# Mutations at the interface of a minibinder with Rhizobium peptidase P60

The target was peptidase P60 from Rhizobium, or possibly one domain of it. Its site comprised a loop bearing Trp95, Arg96 and Thr99 with Lys102 nearby, a stretch of strands and loops from Tyr117 to Val128, and a helix bearing Ser130, Trp131, Arg133 and Lys134.

Target sequence: MSAAGERIVAVAETWIGTPYRHQGATRGIGCDCIGLIRGIWRELYGEEPEPVAPYAPDWAERGGEDRLLVAGIRLFGPALGVGQMQPGDLLLFRWRPDTMVKHAGILAGPSHFIHAYEQMAVTRSVLVPSWRRKIAAVHRFPTARDEGQSPASK

The starting design, an 82-residue minibinder, lay against this site mainly through its first helix, supported by its second.

Starting sequence: MSGKEREKRDMLEDMLENFGEEFQVLIKLYLETGQAKELLEQLAKQVKMAIKNVKDKEIKEKLKELYKKNMKKFEKAKKIVN

Predicted starting complex, target first:
Amino acid sequence: MSAAGERIVAVAETWIGTPYRHQGATRGIGCDCIGLIRGIWRELYGEEPEPVAPYAPDWAERGGEDRLLVAGIRLFGPALGVGQMQPGDLLLFRWRPDTMVKHAGILAGPSHFIHAYEQMAVTRSVLVPSWRRKIAAVHRFPTARDEGQSPASK
Amino acid sequence: MSGKEREKRDMLEDMLENFGEEFQVLIKLYLETGQAKELLEQLAKQVKMAIKNVKDKEIKEKLKELYKKNMKKFEKAKKIVN
């Protein structure tokens, strides 16, 4: 297990119990599935990857564009194969093959992931076959560097 | 039922399936190894929270049935494992 993956999982675990809140991104106060990922990114790199505009609850599924899938590639780079996933990786899910990506979580171990689940909170769930079938993309958090190559220079 | 309402209903049906599979996996693991007791307790709390929050009456009743059925299995498993 990589040290970077261990750190990412450790950060994600500190969010468990955070209530679900649309557009929230604050540990212990409230977050949605994107807000959890934004919060982890902020802790890893010291800033959020990009500004987030207000969005409607059905934002991911209208208009034909797979907004989360595209953002995953933009922010994390090309998707990995599912067979390459390891703890600390971002998992993107779609509910059905013909729908857009609508959910996200962090692989926390070989059979568990951490996610903000709408009817509950940030929680750990077993990556059962029904969840595994819904995986649309796997991404690895980029390596941050302090010397002149940070994602956003100050 | 509108397309938006049908989609929300489908997502809740998926939640039921996911919980059912999680119980199956964890109860089996518990019976076979004695491990996962805390994970089963956590799952039970998650399902209770979902029962509280879900407004769809039919889904809520299915969640209650799922909870009751699997908690009985868990109690029986605890007697076997002990």
């Amino acid at each position: 297990m990589s040290a970077a993956g261990e750190r990412i999982v450790a950060v994600a675990e500190t969010w468990i119990g955070t209530p679900y809140r649309h557009q929230g991104a604050t540990r212990g106060i409230g977050c949605d599935c994107i807000g959890l990922i934004r919060g982890i990114w902020r802790e890893l790199y010291g800033e959020e990857p990009e500004p987030v505009a207000p969005y409607a609850p059905d934002w991911a599924e209208r208009g034909g564009e797979d907004r989360l899938l595209v953002a995953g590639i933009r922010l994390f780079g090309p998707a990995l194969g599912v067979g390459q996933m390891q703890p600390g990786d971002l998992l993107l899910f779609r509910w059905r093959p013909d729908t857009m990506v609508k959910h996200a979580g962090i692989l926390a171990g070989p059979s568990h992931f951490i996610h903000a689940y709408e009817q509950m909170a940030v929680t750990r769930s077993v990556l059962v076959p029904s969840w595994r079938r819904k995986i649309a993309a796997v991404h690895r958090f980029p390596t941050a560097r302090d010397e002149g190559q940070s994602p956003a220079s100050k | 039922m509108s397309g938006k309402e049908r989609e929300k209903r489908d997502m809740l049906e998926d939640m039921l399936e996911n919980f059912g599979e999680e119980f199956q996996v964890l109860i089996k693991l518990y019976l076979e190894t004695g491990q996962a007791k805390e994970l089963l307790e956590q799952l039970a709390k998650q399902v209770k929270m979902a029962i509280k929050n879900v407004k769809d009456k039919e889904i809520k009743e299915k969640l209650k049935e799922l909870y009751k059925k699997n908690m009985k299995k868990f109690e029986k498993a605890k007697k076997i494992v002990n």

All structures and binding effects were computed rather than measured, and may be mistaken. Each mutant was compared with the parent sequence, meaning the best design up to that point.

## The first helix, from Ser130 to the Trp95 loop

The first mutant had asparagine in place of binder Glu21, which had rested against target Val128 and Ser130 and hydrogen-bonded to the side chain and backbone of Ser130. The mutation was predicted to weaken binding greatly and was dropped. No reliable binding arrangement emerged. The shorter, neutral asparagine probably could not reproduce the hydrogen bonds of glutamate.

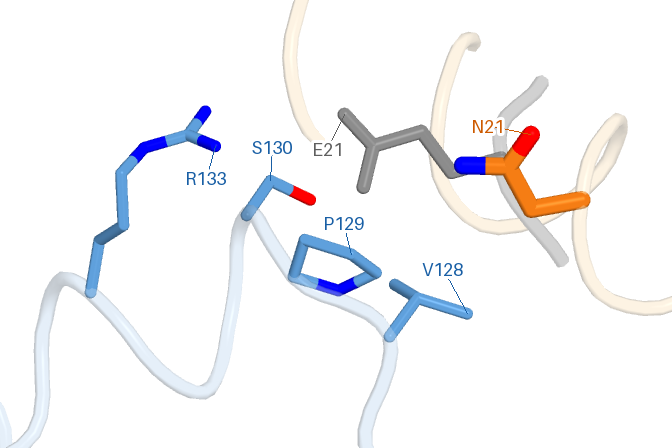
Asparagine (new side chain, orange) in place of binder Glu21 (old side chain, gray), with target Val128, Pro129, Ser130 and Arg133 in blue. Dashes in these pictures mark polar contacts in a single prediction; some don't hold up in repeat predictions, and the text doesn't count them.

Tyrosine was tried in place of binder Asp10, a salt-bridge partner of target Arg96. Predicted binding strengthened greatly, and this mutant became the parent sequence. Tyr10 lay against target Trp95, Arg96 and Thr99, while binder Glu13 picked up a salt bridge to Arg96. The ring likely covered more of the loop, with neighboring acids still pairing with the arginine.

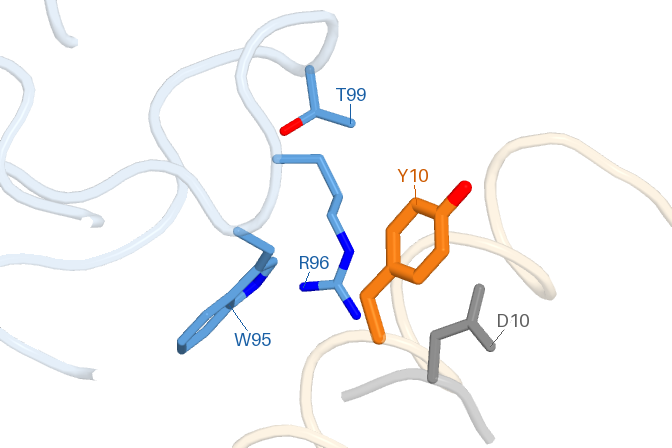
Tyrosine in place of binder Asp10, beside target Trp95, Arg96 and Thr99.

Another mutant combined leucine in place of binder Glu7, isoleucine in place of Met11 and glutamine in place of Val54. Glu7 had touched target Thr99 and paired with Lys102, close to the like-charged Glu61. Met11 had contacted target Trp95, and Val54 had met Gln119. The combination was rejected, with binding predicted to be much weaker. Ile11 still reached Trp95, but Leu7 and Gln54 only grazed the target, and the salt bridges to Lys102 and Arg96 disappeared. These losses may explain the decline, though no single mutation could be blamed.

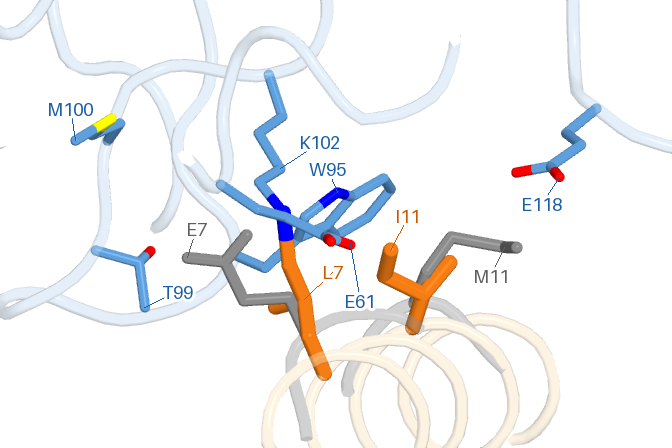
Leucine in place of binder Glu7 and isoleucine in place of Met11, near target Glu61, Trp95, Thr99 and Lys102.

## The Ser130 helix and the surrounding surface

Methionine in place of binder Glu17 was combined with aspartate in place of Glu22 and valine in place of Ala50. Glu17 had touched target Ser130 and paired with Arg133, Glu22 had hydrogen-bonded to the backbone of Val126, and Ala50 had sat against Met120. Together the mutations were predicted to weaken binding sharply, and none was kept. The complex could not be modelled with confidence. Aspartate may have been too short to reach the backbone, or valine too bulky, but the effects were not separated.

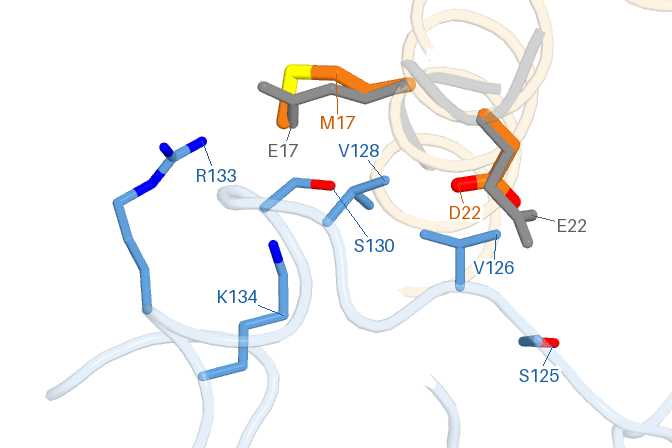
Aspartate in place of binder Glu22 and methionine in place of Glu17, overlaid on the parent's pose near target Val126, Ser130 and Arg133.

Glutamate was placed at binder Asp14, which had touched target Trp95 and formed salt bridges with Arg96 and Lys134. Predicted binding was essentially unchanged, so aspartate stayed. Glu14 preserved both salt bridges, suggesting that an acid of either length could serve these flexible basic side chains.

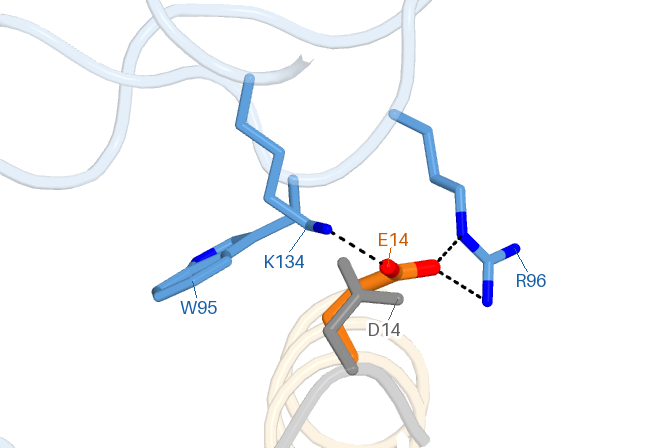
Glutamate in place of binder Asp14, with target Trp95, Arg96 and Lys134.

A single mutation put leucine in place of binder Glu17, the residue that met target Ser130 and Arg133. It made little difference to predicted binding and was not adopted. Leu17 gave up the salt bridge but stayed against Ser130, so the charge pair apparently contributed little overall.

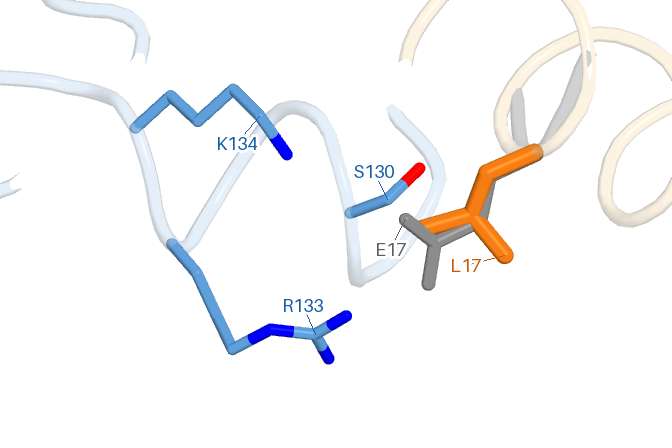
Leucine in place of binder Glu17, with target Ser130, Arg133 and Lys134.

One mutant carried histidine in place of binder Tyr10, phenylalanine in place of Asp14 and leucine in place of Gln46. Tyr10 had covered the target's Trp95 loop, Asp14 had bridged Arg96 and Lys134, and Gln46 had hydrogen-bonded to Thr123 and the backbone of Arg124. This set was predicted to weaken binding and was discarded. His10 scarcely reached Arg96. Phe14 lay against Trp95 and Lys134, and Leu46 against Tyr117, Met120 and Thr123, but their nonpolar contacts seemingly did not make up for the lost polar bonds and loop coverage.

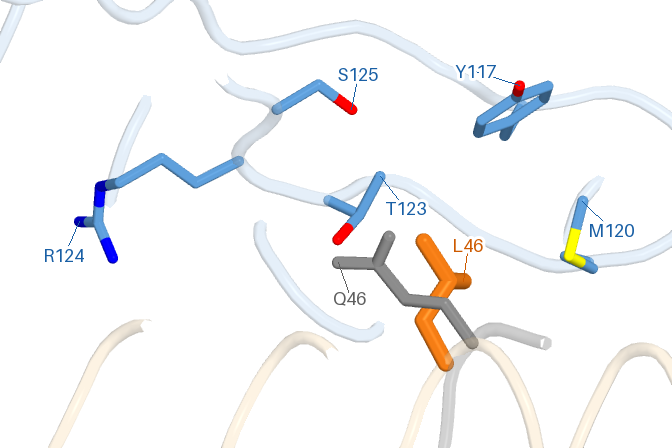
Leucine in place of binder Gln46, among target Tyr117, Met120, Thr123 and Arg124.

## Lys102, the Tyr117 segment and the Trp95 loop

Alanine in place of binder Gly3 was paired with aspartate in place of Glu7. Gly3 had made no lasting target contact, whereas Glu7 had paired with target Lys102 near Glu61. The pair was predicted to strengthen binding and entered the parent sequence. Asp7 kept the salt bridge without the close approach to Glu61, which Ala3 just brushed. Less charge repulsion, a steadier helix with alanine, or both could account for the gain.

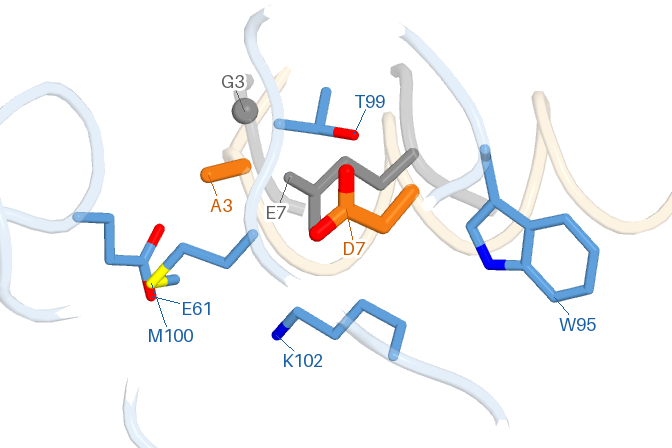
Aspartate in place of binder Glu7 and alanine in place of Gly3, near target Glu61, Thr99 and Lys102.

Glycine was introduced in place of binder Met15, which had nestled against target Tyr117 and Gln119. A large loss of binding was predicted, and methionine was retained. The mutant had no dependable bound position. Removing the side chain probably left a gap mid-interface, and glycine may also have loosened the helix.

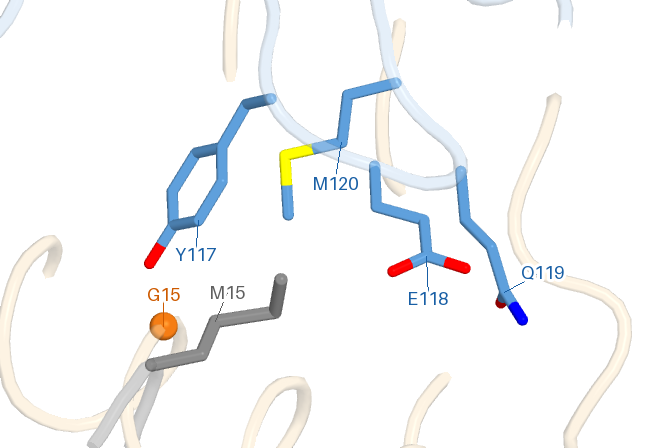
Glycine in place of binder Met15, facing target Tyr117, Glu118, Gln119 and Met120.

Tryptophan in place of binder Met11 came with tyrosine in place of Phe19. Met11 had contacted target Trp95 and Glu118, and Phe19 had contacted Tyr117 and Met120. The mutant was predicted to bind far more weakly and was set aside. Trp11 held on to Trp95 alone and Tyr19 to Tyr117 alone, while binder Met15 lost touch with Tyr117 and Gln119. One or both larger side chains may have pushed the helix out of its close fit.

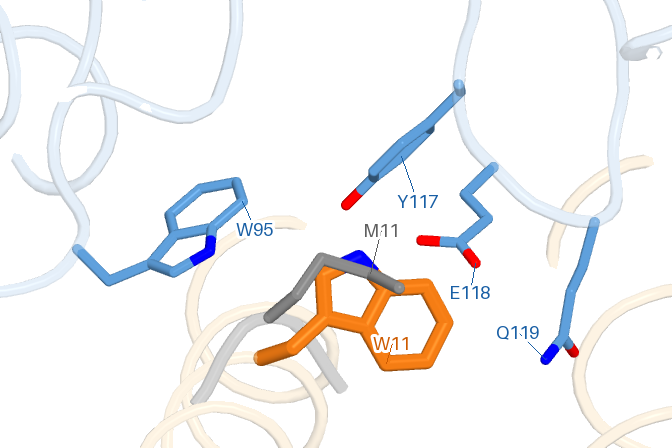
Tryptophan in place of binder Met11, with target Trp95, Tyr117, Glu118 and Gln119.

Lysine in place of binder Tyr10, the ring on the target's Trp95 loop, was tested with serine in place of Asp14, the partner of target Arg96 and Lys134. These mutations were predicted to weaken binding markedly and were not carried forward. Lys10 brought a positive charge close to Arg96, and Ser14 touched Trp95 but formed no salt bridges. The mutant thus offered a basic patch no acid at position 14 and a likely source of repulsion at position 10.

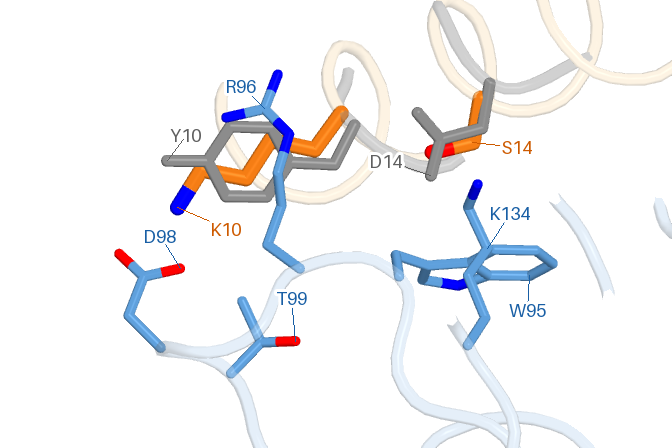
Lysine in place of binder Tyr10 and serine in place of Asp14, near target Trp95, Arg96, Thr99 and Lys134.

A related mutant had lysine in place of binder Tyr10 and leucine in place of Val54, which had touched the target's Trp95 loop and Gln119, respectively. Predicted binding again fell steeply, leaving the parent sequence as it was. Both new residues made only glancing contact. Binder Glu13 and Asp14 lost their salt bridges to Arg96, although binder Lys4 gained one to target Asp58. The shared mutation cast suspicion on Lys10, but it was never tested alone.

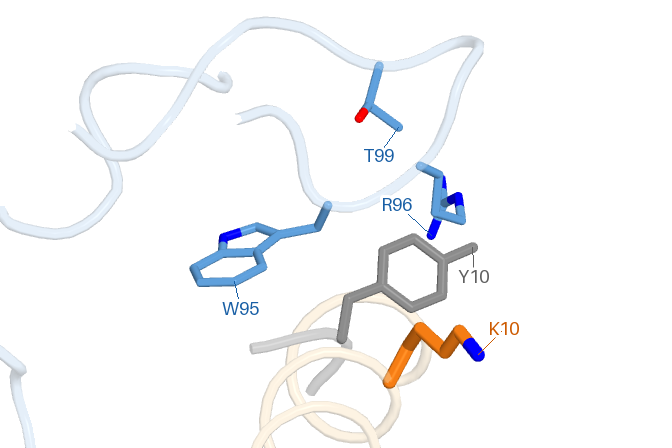
Lysine in place of binder Tyr10, beside target Trp95, Arg96 and Thr99.

Methionine was then put in place of binder Lys8, which had formed a salt bridge with target Glu118. The prediction showed no appreciable change in binding, and lysine remained. Met8 still leaned on Glu118, so a long side chain seemed sufficient, with or without a charge.

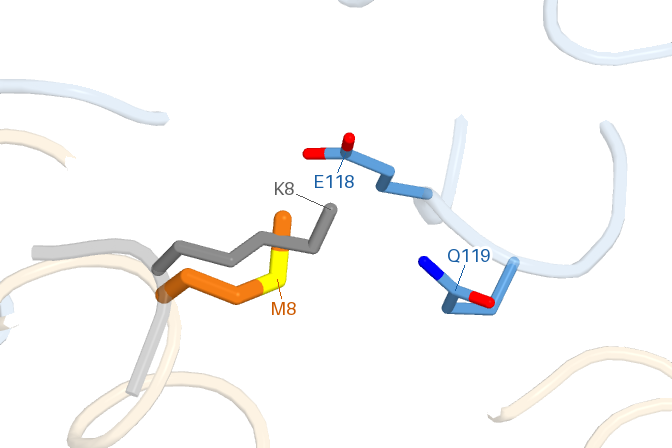
Methionine in place of binder Lys8, next to target Glu118 and Gln119.

## Around Trp131, Lys102 and Met120

Tryptophan in place of binder Asn18 was combined with leucine in place of Ile27 and lysine in place of Gln46. Asn18 had touched target Trp131 and hydrogen-bonded to Tyr117 and Ser130. Ile27 had no regular target contact, and Gln46 had bonded to Thr123 and the Arg124 backbone. Binding was predicted to strengthen, and all three mutations joined the parent sequence. Trp18 kept the hydrogen bond to Tyr117 and fitted against Tyr117, Met120 and Trp131. Lys46 preserved the glutamine's contacts, and Leu27 stayed clear of the target. The added nonpolar contact of Trp18 was a plausible cause, though it was not isolated.

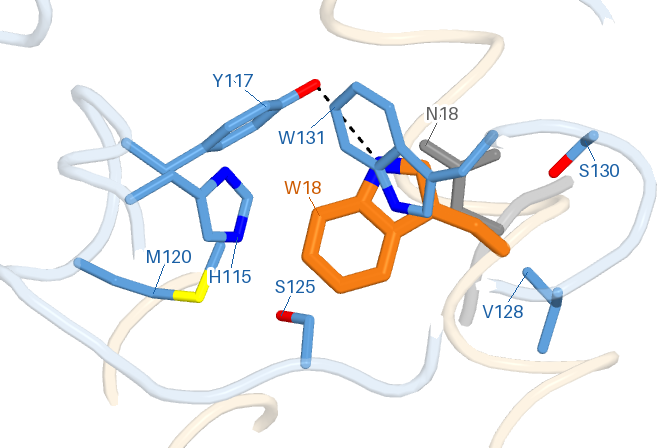
Tryptophan in place of binder Asn18, among target residues including Tyr117, Met120, Ser130 and Trp131.

Valine was tried in place of binder Asp7, which by then touched target Trp95 and paired with Lys102. Predicted binding stayed about level, and aspartate was kept. Val7 rested against Trp95, Thr99 and Lys102, and this packing perhaps offset the missing salt bridge.

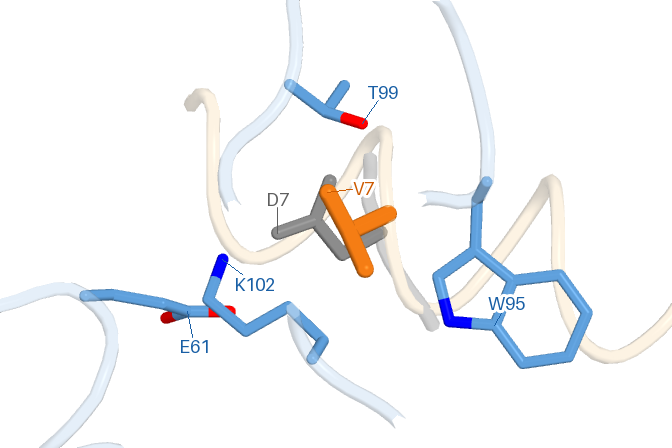
Valine in place of binder Asp7, near target Glu61, Trp95, Thr99 and Lys102.

Glutamate was introduced in place of binder Ala50, which had only skimmed target Gln119. The mutation was predicted to weaken binding substantially and was rejected. Glu50 hardly engaged Gln119 or Met120, while binder Met15 lost contact with both. A larger, charged side chain may have disturbed the packing beside it.

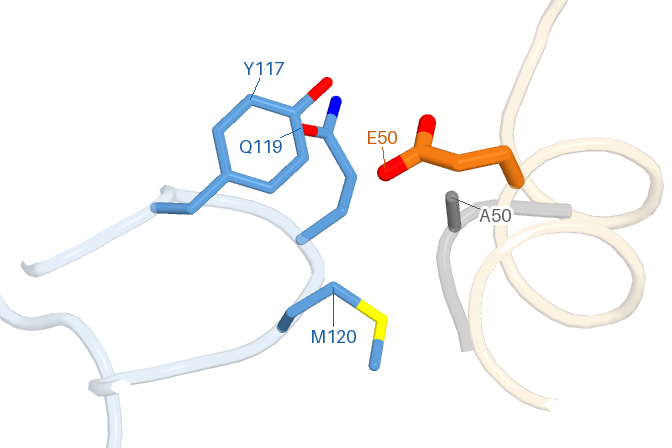
Glutamate in place of binder Ala50, near target Tyr117, Gln119 and Met120.

## The resulting interface

The best design carried Ala3, Asp7, Tyr10, Trp18, Leu27 and Lys46. Its interface was modelled with confidence, and it was predicted to bind much more strongly than the starting design.

Final sequence: MSAKERDKRYMLEDMLEWFGEEFQVLLKLYLETGQAKELLEQLAKKVKMAIKNVKDKEIKEKLKELYKKNMKKFEKAKKIVN

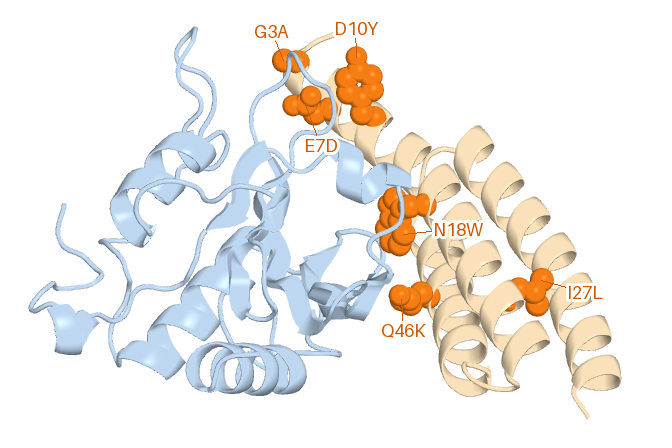
The whole final complex, with the target in pale blue, the binder in pale orange and side chains that differ from the start as orange spheres.

The predictions favored a first helix with a nonpolar center and well-placed acids. The clearest single mutations supported tyrosine at binder position 10 against the target's Trp95 loop, methionine at 15 against Tyr117 and Gln119, and glutamate at 21 bonded to Ser130. Combined mutations suggested tryptophan at 18 beside Trp131, an acid at 14 for Arg96 and Lys134, and a long hydrogen-bond donor at 46 for Thr123 and the Arg124 backbone. Binder positions 7, 8 and 17 each tolerated a nonpolar replacement for their charge.

The predictions disfavored asparagine at binder position 21, glycine at 15 and glutamate in place of the small alanine at 50. Less directly, they argued against lysine at 10 near target Arg96, and against enlarging Met11 and Phe19 together or changing Glu22 and Val54, which were altered only in mutants predicted to bind far more weakly.